Biochemist: The target is a DNA-binding helix-turn-helix protein from Fusobacterium: MNIGFKIEEIMKSKNISQAELADKLGVQRQTVFRHLKRWKEGKEPSIRLLREWCDCLEFDYKKIFQ

The starting antibody Fv, with its heavy (H:) and light (L:) chains each numbered sequentially, is: VH: QVQLVQSGAEVVKPGASVKVSCKASGYTFTKFAIHWVRQAPGQGLEWIGSIGTRYGNTNYAQKFQGRATLTVDTSISTAYMELSRLRSDDTAVYYCTRWSVLGGYSGTVWGKGTTVTVSS VL: DIVMTQTPLSLSVTPGQPASISCKSSQSLLSSDGYTLLSWYLQKPGQSPQSLIYKVSNRASGVPDRFSGSGSGTDFTLKISRVEAEDVGVYYCGQYVQYPLTFGSGTKVEIK

A model of the two together, with the target as the first chain:
């Protein structure tokens, strides 16, 4: 399971744009774009970063691999 | 009811600092950022910055970098904006806002504003 | 910074007549994920701003259907099909594509 594609799937299902997620996280929009790109290319987030994003998406991070 | 209740009006001298509070209620405070926008008398809207309320990440307009400080206290669901080295052209109404940026959340919510007057 | 240019700066409208406000951005507001992040606000006299339209054309909750938004890229329009006395105030467009968030200078709408 690729974490980048899974996060994009969650965002699409919840109708959440990258700009909206960046706003909730308090980061630049380009930061969200760069992380997703890197994760789709096979790099993995730290557990802390994954939890932070999933919390803002109202998704249980432990279910990311299901 | 989603509400943002701001602290009262301030009259301050040039060179001083001011700290405005913004207390949120009616929603989960840590799920949305707080933005700060000001409006000088007879003028339009000017974005100061934003703070992510869960982890405290900040963004500032370049004009306010180094003068504005945004903080939160999640235990009381309150955001703060501090502006230092005040000048007469900082006289404005300062708003906190939680946007309806999630594509259909009803009610972008604006505080009623805090008037800050910088007077010699 | 994305510069937002509103026209006209003021508008005097006979009650019941339509009104149209233009907002142009110095660069596209279309984000890479397919959303166009342009909003409209109304500030009634003596009040804080309130949301009217988000993502170009979506009315905020409680906004009457006489308000409509349209546009794409860099060119956007807010239309009021029949202006009423309660519509008086200053209208602002704003963009959320990138920080700093920026607003148009406002369009004051009055009843003549």
């Amino acid at each position: 399971m690729n974490i980048g594609f899974k996060i994009e799937e969650i965002m699409k299902s919840k109708n959440i744009s990258q700009a909206e997620l960046a706003d909730k996280l308090g980061v630049q929009r380009q930061t969200v774009f760069r992380h997703l790109k890197r994760w789709k290319e096979g790099k993995e987030p730290s557990i802390r970063l994954l939890r932070e994003w999933c919390d803002c998406l109202e998704f249980d991070y432990k279910k990311i691999f299901q | 009811q989603v509400q943002l209740v701001q602290s009262g009006a301030e009259v301050v001298k040039p060179g001083a600092s001011v700290k405005v509070s913004c207390k949120a209620s009616g929603y989960t405070f840590t799920k949305f950022a707080i933005h700060w926008v000001r409006q000088a008398p007879g003028q339009g809207l000017e974005w100061i910055g934003s703070i992510g309320t869960r982890y405290g990440n900040t963004n500032y307009a370049q004009k306010f970098q180094g003068r504005a400080t945004l903080t939160v206290d999640t235990s009381i669901s309150t955001a703060y904006m501090e502006l230092s080295r005040l000048r007469s052209d900082d006289t404005a109404v300062y708003y906190c806002t939680r946007w309806s940026v999630l594509g259909g959340y009803s009610g972008t919510v604006w505080g009623k504003g805090t008037t800050v007057t910088v007077s010699s | 910074d994305i510069v937002m240019t509103q026209t006209p700066l003021s508008l005097s409208v006979t009650p019941g007549q339509p009104a149209s406000i233009s907002c142009k951005s110095s660069q596209s507001l279309l984000s890479s994920d397919g959303y166009t992040l342009l909003s409209w606000y109304l500030q009634k006299p003596g009040q804080s701003p309130q949301s009217l339209i988000y993502k170009v054309s979506n009315r905020a909750s409680g906004v009457p259907d006489r308000f409509s938004g349209s546009g794409s890229g860099t060119d956007f329009t807010l239309k009021i099909s029949r202006v009423e006395a309660e519509d008086v105030g200053v209208y602002y467009c704003g963009q959320y594509v990138q920080y700093p968030l920026t607003f148009g200078s406002g369009t004051k709408v009055e009843i003549k």

Structural biologist: Every structure and binding outcome here is a prediction, with no measurement behind it.

Biochemist: The first mutant combines H:A33N in CDR-H1 with H:V101R and H:G103Y in CDR-H3. H:Ala33 rests on target Asp23, H:Val101 on target Glu20, and H:Gly103 has no stable contact. What happens to affinity?

Structural biologist: Predicted affinity falls, and the complex cannot be placed reliably. All three side chains grow, so crowding is possible, but no single substitution can be blamed.

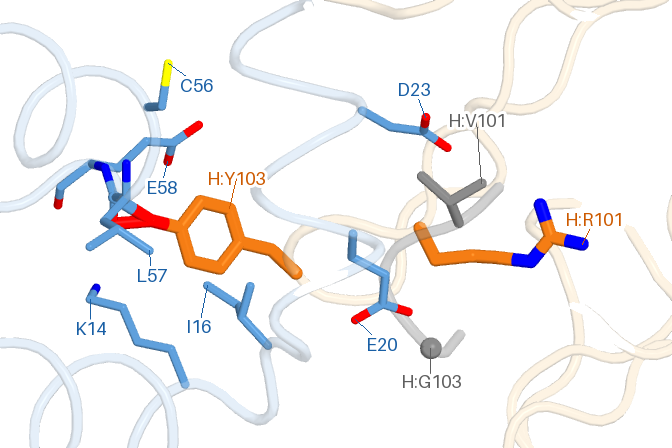
H:V101R and H:G103Y near target Glu20 and Asp23, with old side chains gray, new ones orange and target residues blue. The close-ups each come from a single predicted structure, whose polar contacts are dashed; the description keeps to bonds found in a majority of the models.

Biochemist: Unprefixed residues are the target's from here on. H:Trp99 in CDR-H3 makes no consistent contact. Does H:W99G favour or disfavour binding?

Structural biologist: It favours predicted binding and becomes the parent. H:Gly99 only grazes Asp23, but H:Ser100 gains a backbone hydrogen bond there and H:Phe32 meets Lys24, although some packing on Glu20 goes. Removing the bulky ring probably lets the loop settle against this helix.

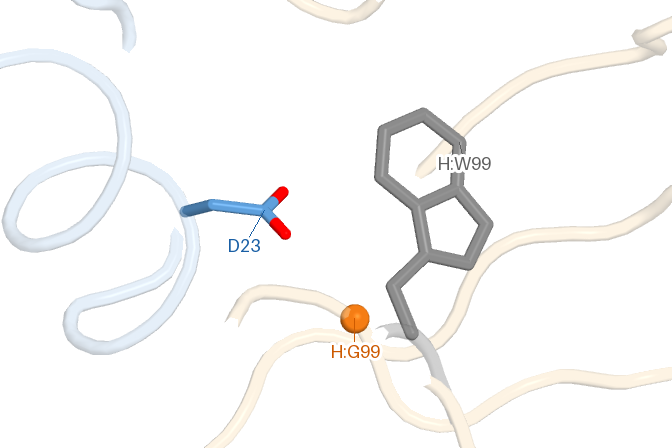
H:W99G with target Asp23.

Biochemist: L:Val97 in CDR-L3 hydrogen-bonds to Arg29 through its backbone. Does L:V97L strengthen the hold?

Structural biologist: Yes, modelled binding strengthens, and leucine is carried forward. The backbone bond is unchanged, so the contacts don't explain the gain.

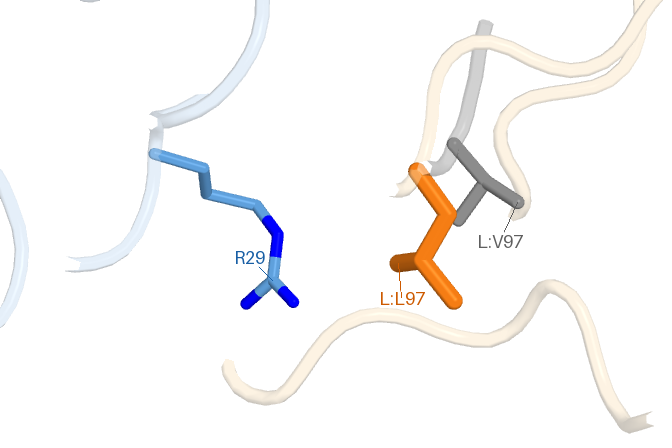
L:V97L with target Arg29.

Biochemist: Next come H:S100A, L:Y35R and L:Y54F together. H:Ser100 has that backbone bond to Asp23. L:Tyr35 in CDR-L1 hydrogen-bonds to Asn15 and lies along Asn15, Ile16 and Ser17, while framework L:Tyr54 brushes Glu20. What do they do to affinity?

Structural biologist: They sharply reduce predicted affinity. L:Arg35 keeps the Asn15 bond but packs only against Ser17. H:Ala100 and L:Phe54 have no lasting contact, and H:Ala33 loses its backbone bond to Asp23. The losses may add up, but their shares are unknown.

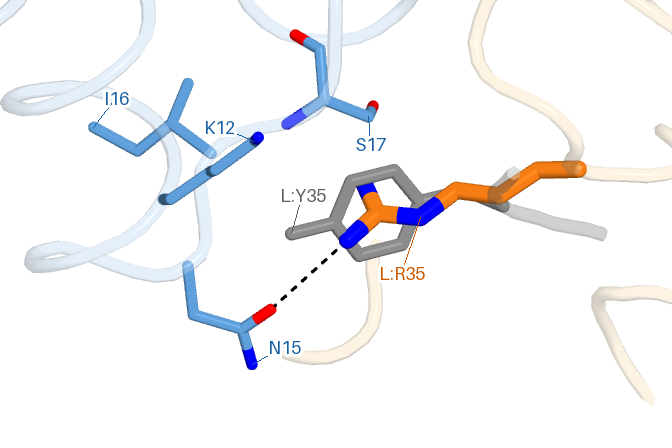
L:Y35R with target Lys12, Asn15, Ile16 and Ser17.

Biochemist: H:Arg54 in CDR-H2 leans on Glu52 and forms a salt bridge with Asp55. Comment on whether H:R54I favours binding.

Structural biologist: It disfavours binding in the model. Isoleucine still reaches Glu52, but the salt bridge is gone, despite new contacts elsewhere between H:Tyr105 and Glu58. This acidic stretch of helix likely prefers a positive partner.

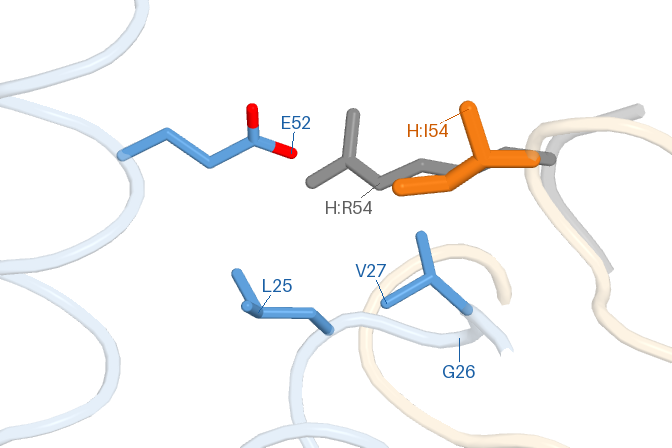
H:R54I with target Leu25, Gly26, Val27 and Glu52, the old binder overlaid on the new pose.

Biochemist: L:Ser32 in CDR-L1 lightly touches Gln18, Arg29 and Phe33. Does L:S32A tighten binding?

Structural biologist: No, predicted binding weakens. Alanine keeps none of those contacts steadily, suggesting that the small hydroxyl is useful among the polar side chains there.

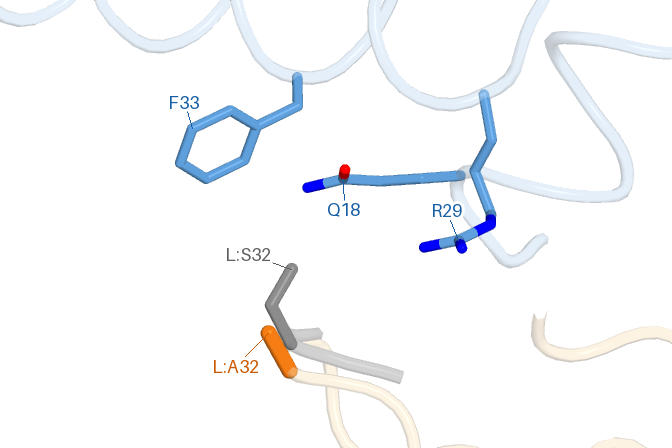
L:S32A with target Gln18, Arg29 and Phe33.

Biochemist: Back at H:Arg54, with its Glu52 packing and Asp55 salt bridge, what does H:R54Q do to affinity?

Structural biologist: It lowers computed affinity. Glutamine packs against Glu52 but cannot form the bridge, and H:Tyr105 leaves Ile16. Polarity without charge seems insufficient.

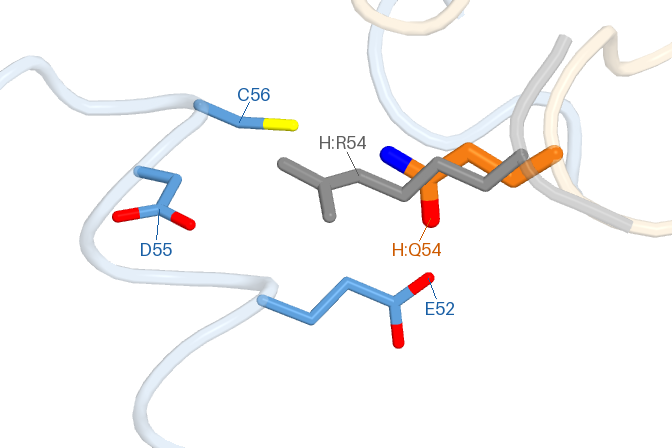
H:R54Q with target Glu52, Asp55 and Cys56.

Biochemist: Take H:R54Y, H:Y55E and L:Y35L together. Besides the arginine's contacts, these replace H:Tyr55's hydrogen bond to Arg48 and packing on Glu52, and L:Tyr35's hold on Asn15 through Ser17. Is that favourable or unfavourable?

Structural biologist: It is strongly unfavourable for predicted binding, and no trustworthy pose emerges. Removing a positive charge and adding a negative one beside Glu52 and Asp55 could cause repulsion, though this mutant cannot separate the substitutions.

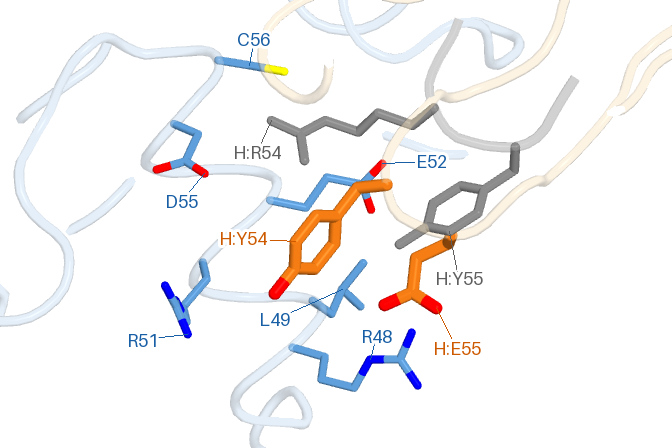
H:R54Y and H:Y55E with target Arg48, Glu52 and Asp55.

Biochemist: Does H:R54Y alone, replacing the arginine that contacts Glu52 and Asp55, strengthen the hold?

Structural biologist: No, modelled binding gets much weaker. The ring lies against Arg48 and Glu52 with no bridge to Asp55. Isoleucine, glutamine and tyrosine all lack that charge pair, the likeliest shared cause, and tyrosine's bulk may add to the cost.

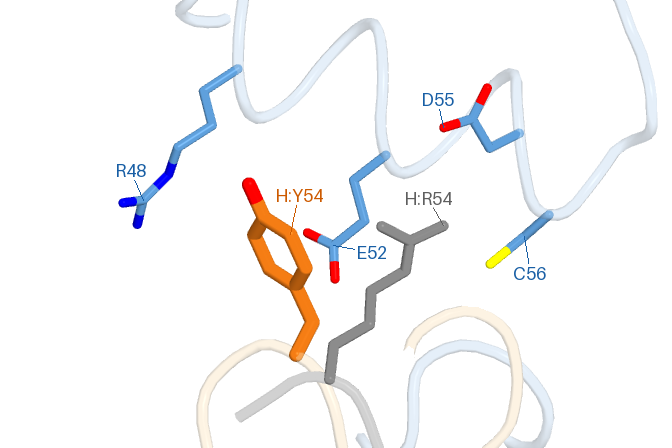
H:R54Y with target Arg48, Glu52, Asp55 and Cys56.

Biochemist: L:Asp33 in CDR-L1 sits against Gln18 and hydrogen-bonds to its backbone. How does L:D33E affect affinity?

Structural biologist: It greatly reduces predicted affinity. Glutamate keeps both contacts and adds Ser17, so the local picture doesn't explain it. H:Ala33's backbone bond moves from Asp23 to Lys24, hinting that the extra methylene nudges the whole interface.

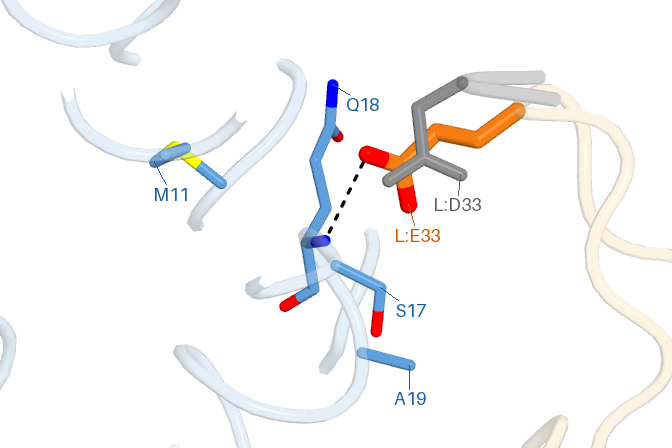
L:D33E with target Ser17, Gln18 and Ala19.

Biochemist: L:Tyr99 in CDR-L3 rests against Gln28. Does L:Y99R favour or disfavour binding?

Structural biologist: It does neither appreciably in the prediction, so tyrosine stays. Arginine preserves the packing and adds a hydrogen bond to the Val27 backbone. That bond may merely offset the cost of ordering a flexible side chain.

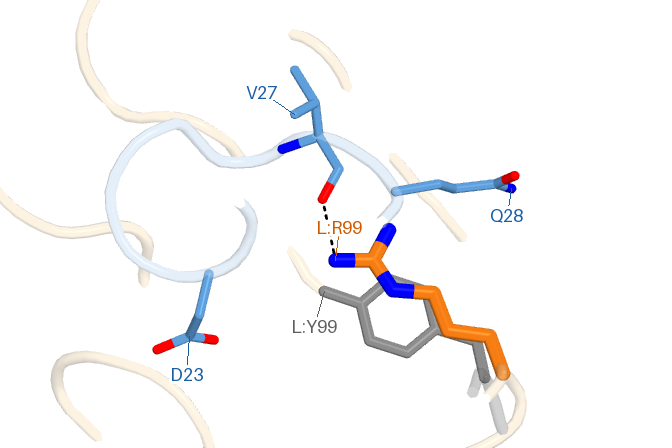
L:Y99R with target Asp23, Val27 and Gln28.

Biochemist: The parent's H:Gly99 only skims Asp23. Does H:G99D strengthen binding?

Structural biologist: No, binding is expected to weaken. Aspartate gains a salt bridge with Lys24, but H:Ala33 and H:Ser100 lose their backbone bonds to Asp23, and L:Tyr35 loses its bond to Asn15. Glycine outperforms both tryptophan and aspartate, so space or backbone freedom probably matters here.

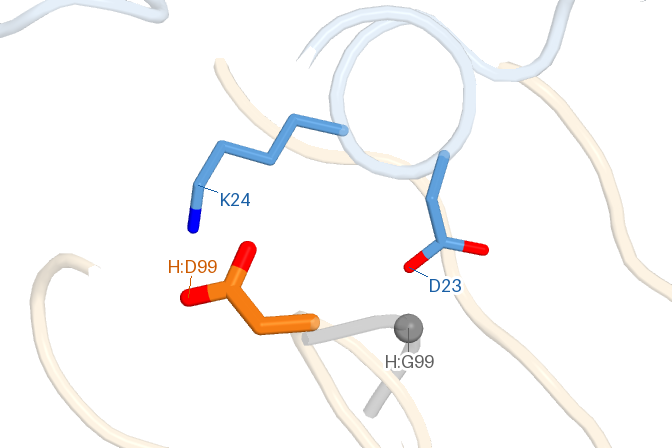
H:G99D with target Asp23 and Lys24.

Biochemist: L:Asn58 in CDR-L2 has a glancing contact with Asn15. What does L:N58S do to affinity?

Structural biologist: It leaves predicted affinity about the same, and the parent stands. Serine loses that contact, while L:Ser32 gains packing on Phe33. The position seems peripheral.

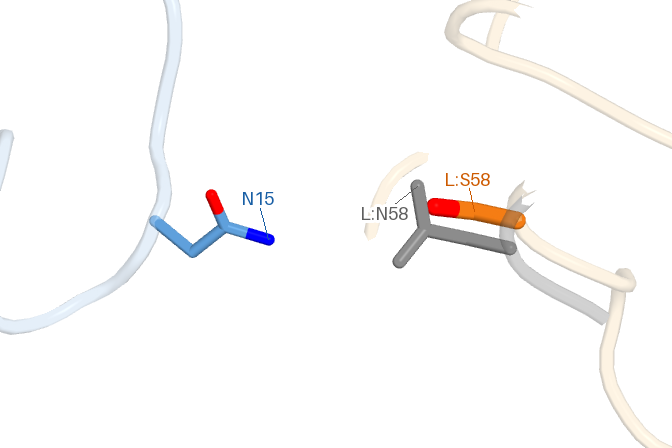
L:N58S with target Asn15.

Biochemist: H:Asn57 in CDR-H2 hydrogen-bonds to the Gly26 backbone. Comment on whether H:N57R favours binding.

Structural biologist: It favours computed binding and gives a new parent. Arginine bonds to the Leu25 backbone, lies over Gly26 and forms a salt bridge with Glu52. The pose shifts: H:Lys31 pairs with Glu58 and H:Tyr55 bonds to Asp55, while H:Ala33's backbone bond to Asp23 goes. A long, positive side chain probably helps by spanning the loop and the acidic helix.

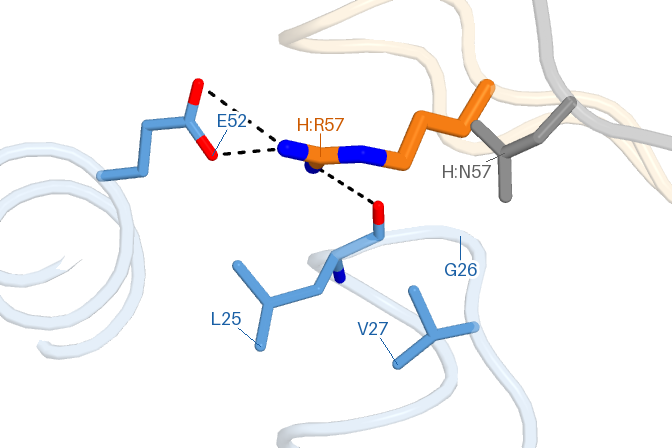
H:N57R with target Leu25, Gly26, Val27 and Glu52.

Biochemist: In this parent, H:Ser100 and H:Leu102 in CDR-H3 have no persistent contact, and L:Tyr35 rests on Ser17. Do H:S100D, H:L102M and L:Y35L together strengthen the hold?

Structural biologist: Yes, predicted binding strengthens, and all three are kept. H:Asp100 still has no steady partner, H:Met102 grazes Arg29, and L:Leu35 just reaches Ser17. Elsewhere, L:Tyr96 gains a backbone bond to Arg29 and L:Tyr99 bonds to Gln28 and Arg29, though L:Leu97 stops packing on Arg29. The benefit may come indirectly from reseating CDR-L3, and no one substitution can take the credit.

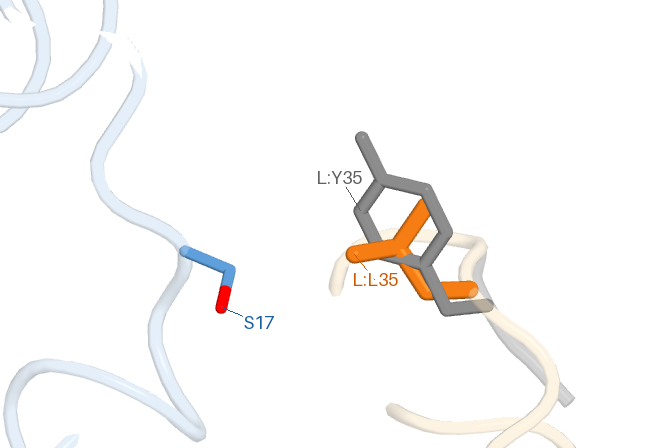
L:Y35L with target Ser17.

Biochemist: Which design is best overall?

Structural biologist: That last mutant, carrying H:N57R, H:W99G, H:S100D, H:L102M, L:Y35L and L:V97L. It is predicted to bind far better than the start, with a confidently modelled interface.

Its sequence is: VH: QVQLVQSGAEVVKPGASVKVSCKASGYTFTKFAIHWVRQAPGQGLEWIGSIGTRYGRTNYAQKFQGRATLTVDTSISTAYMELSRLRSDDTAVYYCTRGDVMGGYSGTVWGKGTTVTVSS VL: DIVMTQTPLSLSVTPGQPASISCKSSQSLLSSDGLTLLSWYLQKPGQSPQSLIYKVSNRASGVPDRFSGSGSGTDFTLKISRVEAEDVGVYYCGQYLQYPLTFGSGTKVEIK

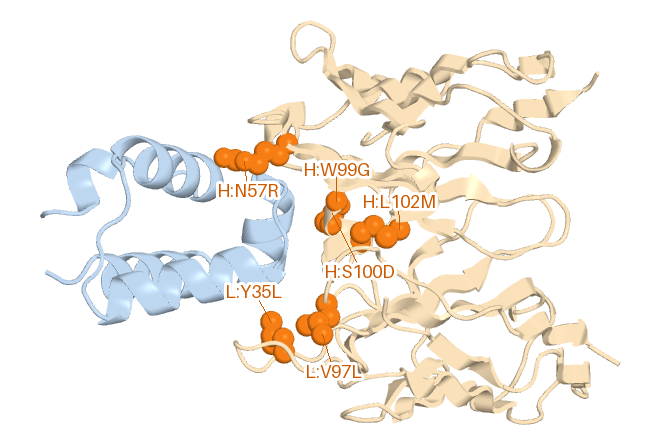
The final complex, with the target pale blue, the binder pale orange and side chains that differ from the start as orange spheres.

Biochemist: What does this target want from a binder?

Structural biologist: The predictions favour positive charge facing its acidic patch: H:Arg57 at Glu52, H:Lys31 at Glu58, and H:Arg54 beside Asp55, although that last contact is packing rather than a salt bridge in the final model. H:Tyr55 adds a ring across Glu52, Asp55 and Cys56, and a hydrogen bond to Asp55.

In the middle, H:Ala33 packs against Asp23 and H:His35 hydrogen-bonds to it, with glycine preferred at nearby H:99. H:Arg57 and H:Asn59 bond to the backbone of Leu25 and Gly26, respectively. On the light chain, short polar L:Ser32 and L:Asp33 suit Gln18, leucine beats valine at L:97, and L:Tyr96 and L:Tyr99 hold Gln28 and Arg29, largely through backbone bonds.

The models argue against neutralising H:Arg54, putting bulk or an acid at H:99, removing L:Ser32's hydroxyl or lengthening L:Asp33. They also show that a new salt bridge or hydrogen bond need not help, particularly when it costs contacts elsewhere.